User: A loop tryptophan stands out at this site on a protein-tyrosine-phosphatase from Halomonadaceae. How does my 86-residue minibinder meet it?

Target: MFDSILVVCSGNLCRSPVATALLQVRLPGRVIRSAGLSANLQEGLGVASTARELAEADGLNVQHHRSRSLRREWLENVDLVLVMTESQRLAIGDMAPEATGRTFLFGRWLEGGGPQGVEIPDPYRKSRESYIHVHRLLVNAADEWQRKITL

Starting binder: QTKKEIEDLLHFVQLKLFNGAFKIYRRLKAKPKMNVKEMEKELKKLFKKFKKEFKKLGFSDKIFNNYKNFVERLLLDPFIKLVKKQ

Structure prediction before any mutation:
């Protein structure tokens, strides 16, 4: 169940690559990848340094990540699309309406959010404290997805 | 169960149903000749299975049927359009 998962954020640098690594550890045997939605996305970049430090301190390996722009065709072949914000969820639905029933917030199962779940803010160019907050949200969200999918 | 726990249970069982329907859609779309009767037959079996699961979880037939209609609009209706262009 949910054999292929695509995790999407804006720049594919701070959130979706770390979320992907978290899910890969928690859900072995699945194909889990990431991409970015930003029109200004710069391809080929590694995970942002602060996000990488926090991921590595948590035992994750993100060193092979290279940022990439989402291609519409990738939405046709994945079982689940996980996004960070409601605006990203709506953007996926506008790009590929047929993916609407497979697109959810990464924070869908967390408490304290709106009807679609908890949004995961962009820490890019913000404090280390912002990166720590985002990392904790990503960990908690990945734990909930693991729990739902495996039981 | 709290209101959130019940909503999460519903939303996750709905997600499972959609995933099953999407796997049927993807498999039948990939065939050399797409067949609407085959899609309808496969979906009918899936819906029968999940109607029982919704009932076991305490969700009404109305809740199930509303979601079934959503699945049909997103997967069956587009599949029919693809067949007509085939």
């Amino acid at each position: 169940m949910f054999d292929s998962i695509l995790v999407v954020c804006s720049g594919n640098l701070c959130r979706s690559p770390v979320a992907t690594a978290l899910l890969q550890v928690r859900l072995p045997g699945r194909v889990i990848r990431s991409a970015g939605l930003s029109a200004n996305l710069q391809e080929g970049l590694g995970v942002a340094s602060t996000a990488r430090e926090l991921a590595e301190a948590d035992g994750l390996n993100v060193q092979h990540h290279r940022s990439r722009s989402l291609r519409r065709e990738w939405l046709e072949n994945v079982d689940l699309v996980l996004v960070m914000t409601e605006s990203q969820r709506l953007a996926i639905g506008d790009m590929a309406p047929e993916a609407t029933g497979r697109t959810f917030l990464f924070g869908r199962w967390l408490e304290g959010g709106g009807p679609q779940g908890v949004e995961i803010p962009d820490p890019y160019r913000k404090s280390r404290e912002s990166y720590i907050h985002v990392h904790r949200l990503l960990v908690n969200a990945a734990d909930e997805w693991q729990r739902k999918i495996t039981l | 169960q709290t209101k959130k726990e019940i909503e999460d249970l519903l939303h996750f069982v709905q997600l499972k149903l959609f995933n099953g329907a999407f796997k049927i859609y993807r498999r039948l779309k990939a065939k050399p000749k797409m067949n609407v009767k085959e899609m309808e037959k496969e979906l009918k079996k899936l819906f029968k299975k999940f109607k029982k699961e919704f009932k076991k979880l305490g969700f009404s037939d109305k809740i199930f049927n509303n979601y079934k209609n959503f699945v049909e609009r997103l997967l069956l209706d587009p599949f029919i359009k693809l067949v007509k262009k085939q």

Advisor: That is target W109, and the binder's first helix lies across it. Binder K4, D8 and H11 meet its loop, F12 and L15 face the nonpolar patch around target F2, and binder K23 and R26 reach target D79. All structures and binding changes here are computed, with no measurement to confirm them. Each candidate is compared with the parent sequence, meaning the best design so far.

User: Is H11W/N19M an upgrade over the parent sequence?

Advisor: No, it's a predicted downgrade. Binder H11 hydrogen-bonds to target R108, whereas tryptophan lies against target F104, W109 and W145. Position 19 moves from target F2 to D79 and R102. Binder K4 loses its loop contacts and D8 its salt bridge, perhaps displaced by the bulky ring, though neither edit is isolated.

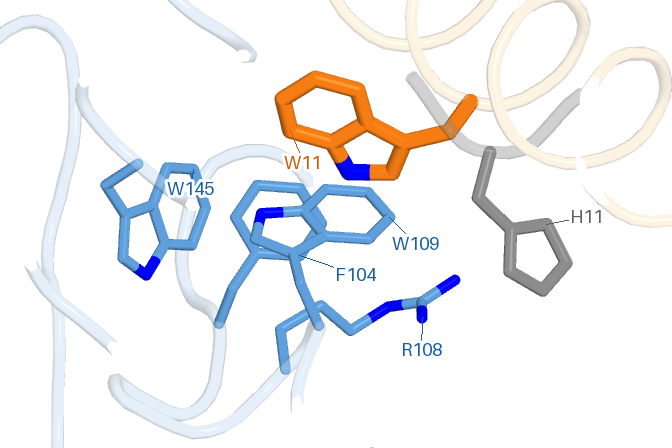
H11W beside target F104, R108, W109 and W145, with the old side chain gray, the new one orange and target residues blue. Here and below, any dashes link polar atoms that lie close in one sampled model; the description keeps to bonds found in a majority of the models.

User: Does L15M/F18D enhance binding?

Advisor: No, it sharply reduces predicted binding. Binder L15 nestles among target F2, L80, F104 and W145, while F18 covers target G101 and R102. The candidate has no reliable placement. A more flexible chain in the hydrophobic patch, an acid replacing a ring, or both could be responsible.

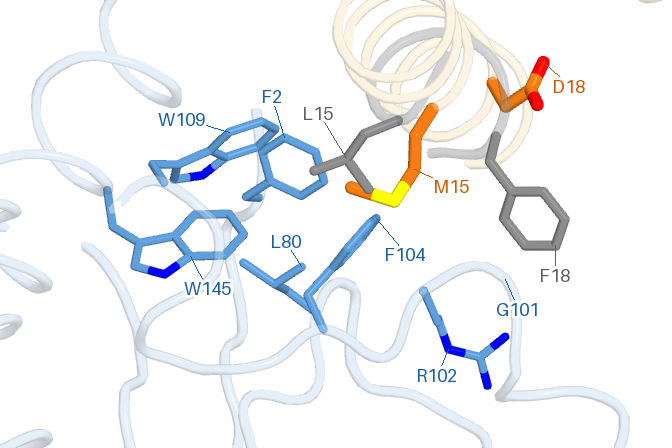
L15M/F18D with target F2, L80, G101, R102, F104, W109 and W145.

User: F12D and the parent sequence bind about equally: true or false?

Advisor: False; it is predicted to bind worse. Binder F12 rests against target F2, W109 and K148. Aspartate finds no lasting partner and the binder sits differently, probably because a short, charged group suits those aromatic neighbours poorly.

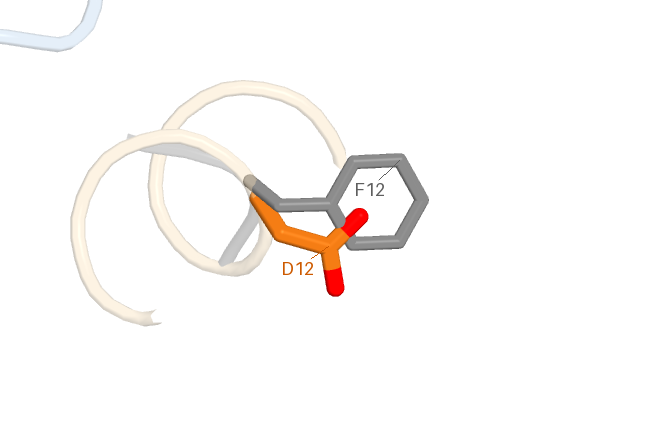
F12D, with the old binder laid onto the new pose and no target residue close enough to draw.

User: Would K23S/R26M be an upgrade?

Advisor: No, a large computed downgrade. Binder K23 forms salt bridges with target D3 and D79, while R26 pairs with target D79 and hydrogen-bonds to the backbone of target N77. No dependable complex emerges, plausibly because the edits remove positive charge facing an acidic patch.

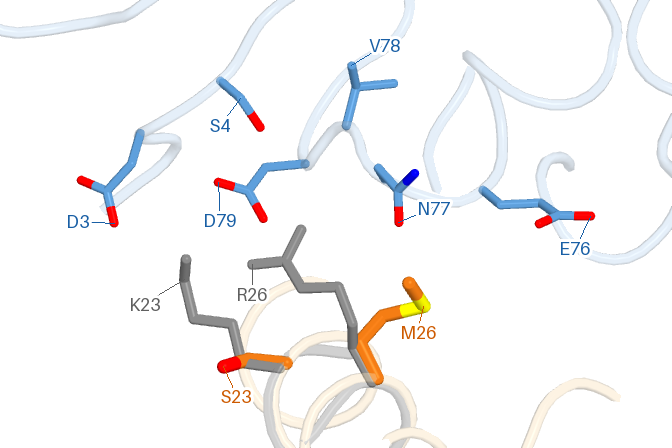
K23S/R26M laid onto the earlier pose, with target D3, S4, E76, N77, V78 and D79.

User: Does D8W/F12E strengthen binding?

Advisor: No, modelled binding is far weaker. Binder D8 normally forms a salt bridge with target R108 and, like F12, touches target W109. The binder now shifts, with tryptophan against target Q116 and glutamate just grazing it. An acid at 12 again looks unsuitable, though the lost salt bridge may contribute.

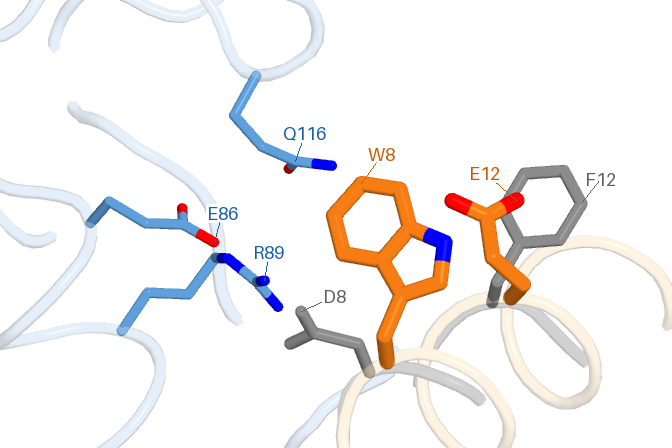
D8W/F12E, with the old binder laid onto the new pose, near target E86, R89 and Q116.

User: True or false: R26H binds about as well as the parent sequence.

Advisor: False; the prediction is far worse, with no trustworthy pose. Histidine is shorter than arginine and mostly uncharged, so it probably cannot offer the same reach toward target N77 and D79.

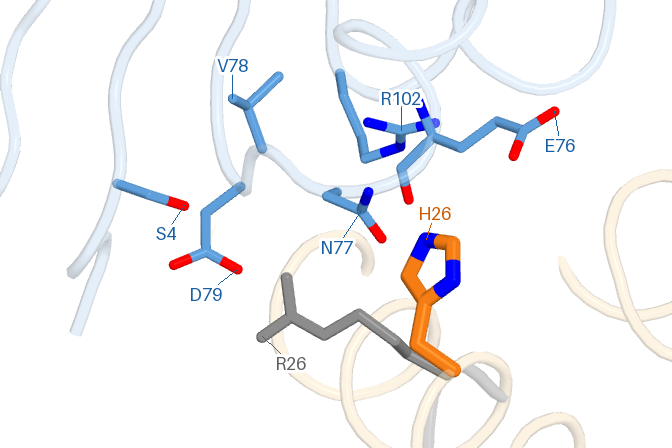
R26H laid onto the earlier pose, with target S4, E76, N77, V78, D79 and R102.

User: Is R26K/L28E a step up?

Advisor: No, it's predicted to be a big step down. Lysine keeps arginine's interactions with target N77 and D79, and binder position 28, also in the first helix, has no steady contact before or after. The contacts don't explain this loss.

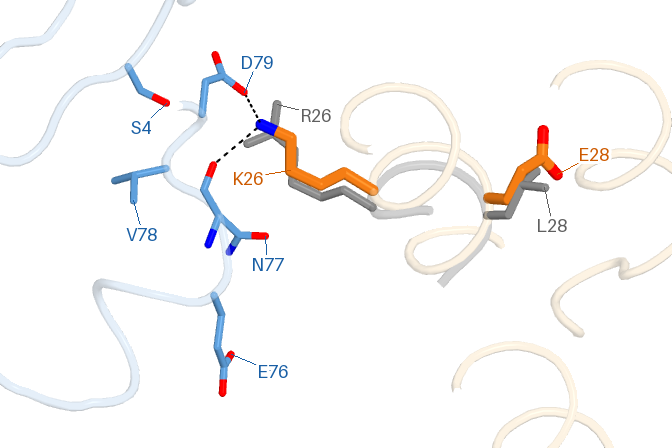
R26K/L28E with target S4, E76, N77, V78 and D79.

User: Does K4E/F22L improve binding?

Advisor: No, expected binding falls steeply, and the pose is uncertain. Binder K4 hydrogen-bonds to the backbone of target W109 and touches target E111, which could repel a glutamate. Binder F22 lies against target R102, and leucine lacks its flat face. This pair alone can't apportion the loss.

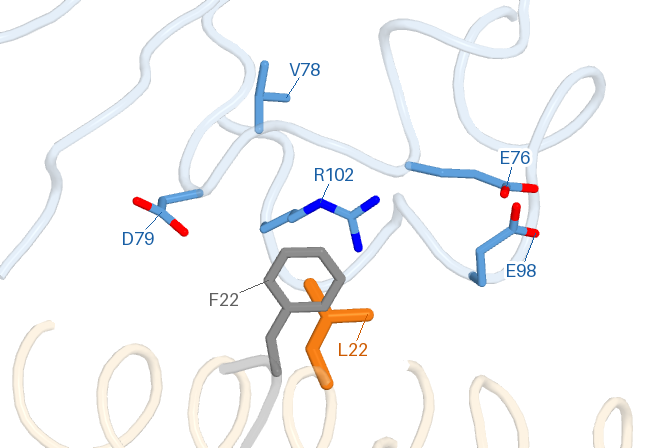
F22L with target E76, V78, D79, E98 and R102.

User: Claim: L15K leaves binding about the same. True or false?

Advisor: False; computed binding is far worse, with no convincing placement. Lysine would bring a charge into the space leucine fills among target F2, L80, F104 and W145, where shedding its surrounding water is probably costly.

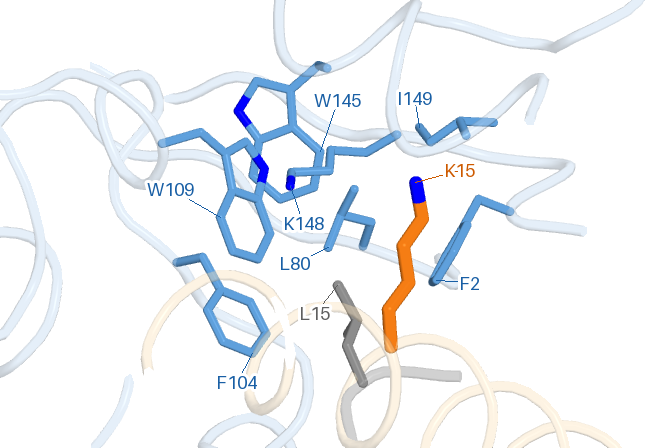
L15K laid onto the earlier pose, with target F2, L80, F104, W109, W145, K148 and I149.

User: Is F22L alone an upgrade?

Advisor: No, it's a large predicted downgrade even with binder K4 intact, and the pose is unresolved. An aromatic ring can lie along an arginine and attract its charge, which may be why phenylalanine suits target R102 better than leucine does.

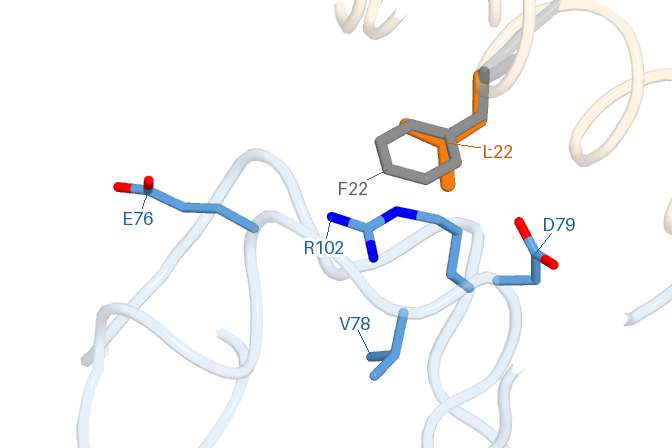
F22L laid onto the earlier pose, with target E76, V78, D79 and R102.

User: Does K4S/D8I enhance binding?

Advisor: No, it greatly reduces modelled binding and leaves no clear arrangement. Serine probably falls short of the target W109 backbone that lysine reaches, and isoleucine cannot replace aspartate's salt bridge to target R108. Either loss could matter.

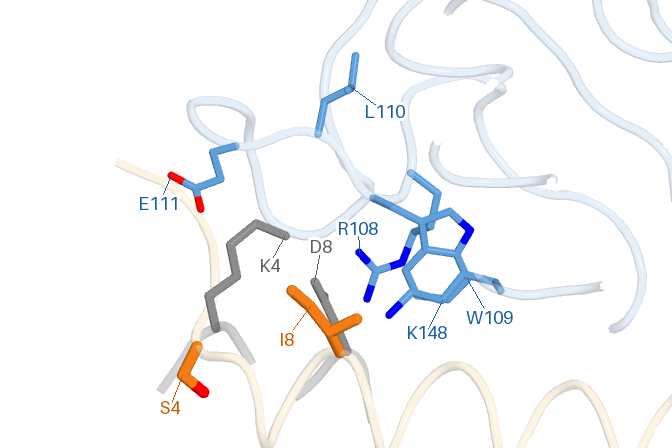
K4S/D8I laid onto the earlier pose, with target R108, W109, L110, E111 and K148.

User: K4M/F22E roughly matches the parent sequence: true or false?

Advisor: False; it is expected to bind far worse, and its placement is unreliable. Methionine cannot donate lysine's hydrogen bond to target W109. Glutamate might seem a natural partner for target R102, but it removes the ring, whose replacement is already costly in F22L.

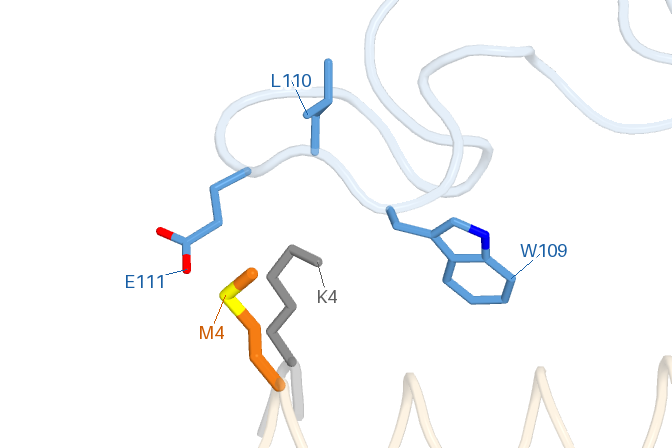
K4M laid onto the earlier pose, with target W109, L110 and E111.

User: Is L15I/R26H an upgrade?

Advisor: No, a severe predicted downgrade, without a settled pose. Isoleucine branches nearer the backbone and may fit differently against target F2 and F104. However, R26H alone produces a large loss, so this says little about L15I.

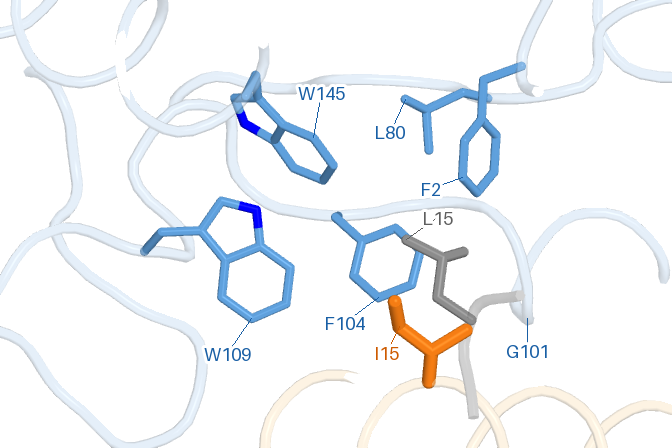
L15I with target F2, L80, G101, F104, W109 and W145.

User: Does F12G/K23R help binding?

Advisor: No, computed binding drops heavily, and the binder can't be placed with confidence. Glycine removes the ring lying against target F2 and W109 and tends to loosen helices. Arginine retains the charge facing target D3 and D79, making F12G the likelier cause, though that is an inference.

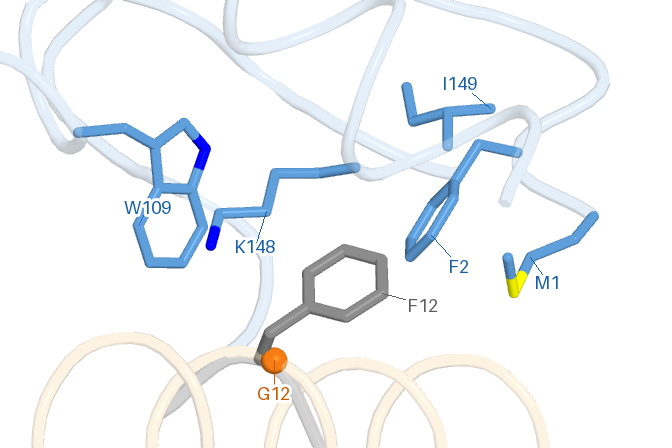
F12G laid onto the earlier pose, with target M1, F2, W109, K148 and I149.

User: True or false: H11A and the parent sequence bind about equally.

Advisor: False; H11A is predicted to bind far better and replaces the starting design as the parent sequence. Alanine gives up histidine's hydrogen bond to target R108 but still touches target W109. A small, helix-favoring residue may let the helix settle more comfortably against this loop, which would also fit the poorer result with tryptophan there.

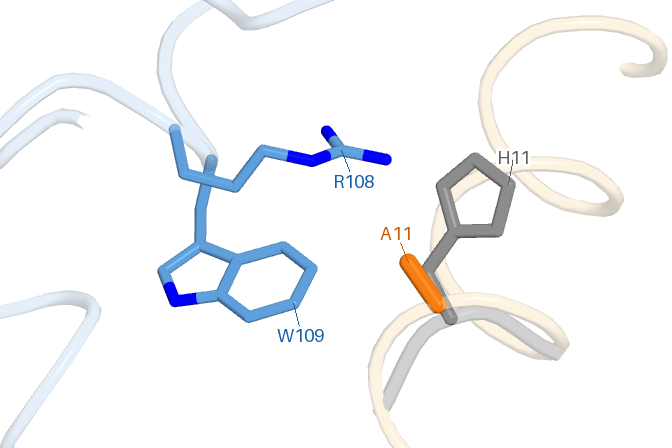
H11A with target R108 and W109.

User: Is D8L/F18H an upgrade over this parent sequence?

Advisor: No, it's a modelled downgrade. Leucine keeps contact with target W109 but loses the salt bridge to target R108, and histidine keeps target G101 but loses R102. Binder K4 also lets go of the loop. Both edits shed interactions, so neither takes sole blame.

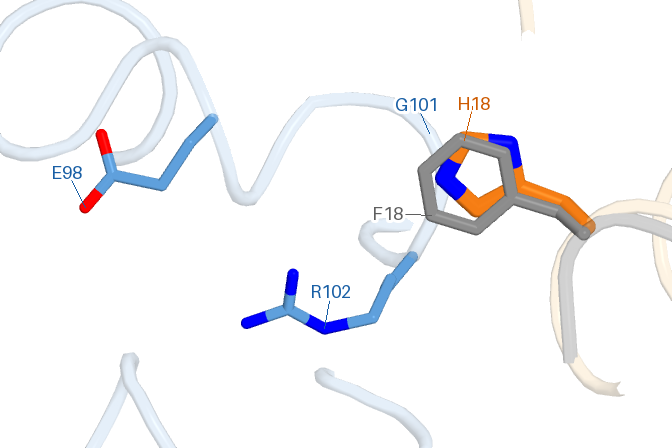
F18H with target E98, G101 and R102.

User: Does F70I enhance binding?

Advisor: No, predicted binding is much weaker. Binder F70 reaches from the third helix to target G101, and isoleucine makes no lasting contact. Glycine leaves the backbone exposed, and covering it probably takes the ring's longer reach.

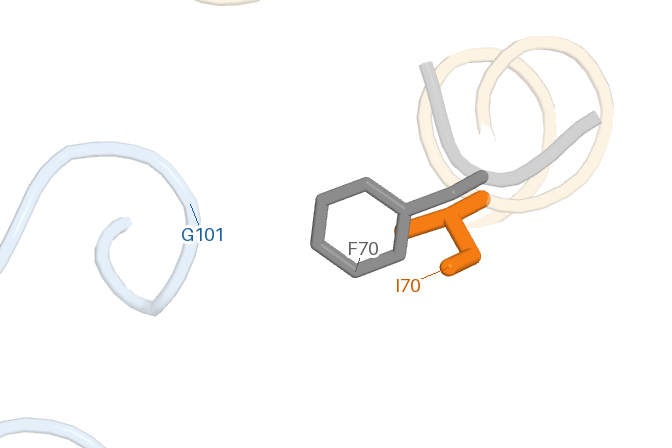
F70I with target G101.

User: Claim: L9D/N19V binds about as well as the parent sequence. True or false?

Advisor: False; it is computed to bind better, and both edits are carried forward. Binder N19 touches target F2, while valine also meets target M1 and D79, plausibly extending the nonpolar contact surface. Neighbours adjust: binder L15 gains target R102, binder F22 trades target N77 and D79 for E76, and binder R26 loses its salt bridge to target D79. Position 9 has no steady target contact either way, but valine can't take sole credit without a separate candidate.

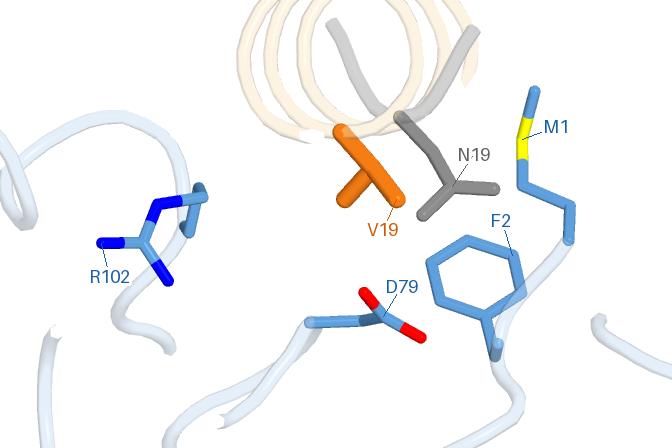
N19V with target M1, F2, D79 and R102.

User: Is N35T an upgrade?

Advisor: No, it's a predicted sideways move, so the parent sequence stays. Position 35 sits in a binder loop, where neither asparagine nor threonine steadily touches the target.

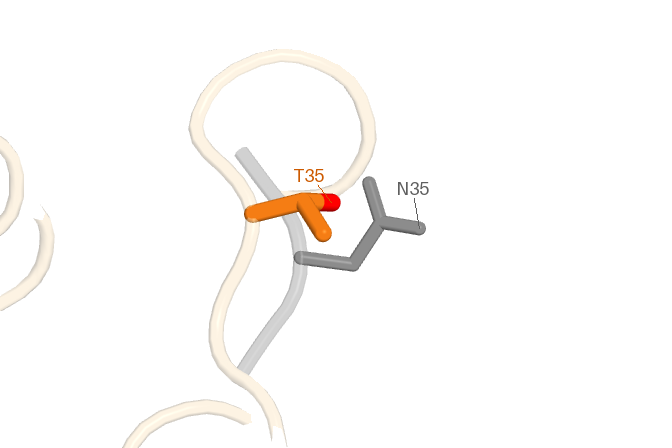
N35T, with no target residue close enough to draw.

User: Which design comes out best overall?

Advisor: The one carrying L9D/H11A/N19V, which is predicted to bind far better than the start and has a confidently modelled interface.

Its sequence: QTKKEIEDDLAFVQLKLFVGAFKIYRRLKAKPKMNVKEMEKELKKLFKKFKKEFKKLGFSDKIFNNYKNFVERLLLDPFIKLVKKQ

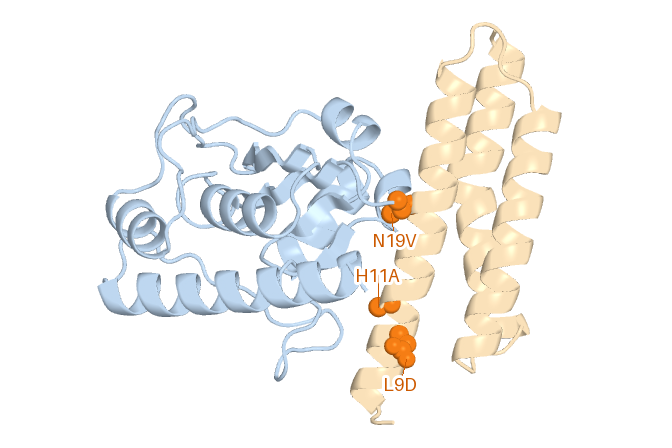
The whole final complex, with the target pale blue, the binder pale orange and side chains that differ from the start as orange spheres.

User: What does this target want from a binder?

Advisor: The predictions favor a helix with a nonpolar middle and charged ends. Binder F12 and L15 cover the patch formed by target F2, L80, F104, W109 and W145, flanked by a small alanine at 11 and valine at 19, the latter supported only alongside L9D. Aromatic rings at binder 22 and 70, and probably 18, suit target G101 and R102.

At one end, binder K4 and D8 engage the target loop from R108 to E111, though the evidence for them comes from paired edits. At the other, long, positive side chains at binder 23 and 26 face target D3, N77 and D79, and binder K29 pairs with target E76.

The predictions argue against charge at binder 12 or 15, bulk at 11, histidine at 26, and swapping the rings at 22 or 70 for branched aliphatic chains. As position 11 suggests, a comfortable fit can be worth more than a hydrogen bond.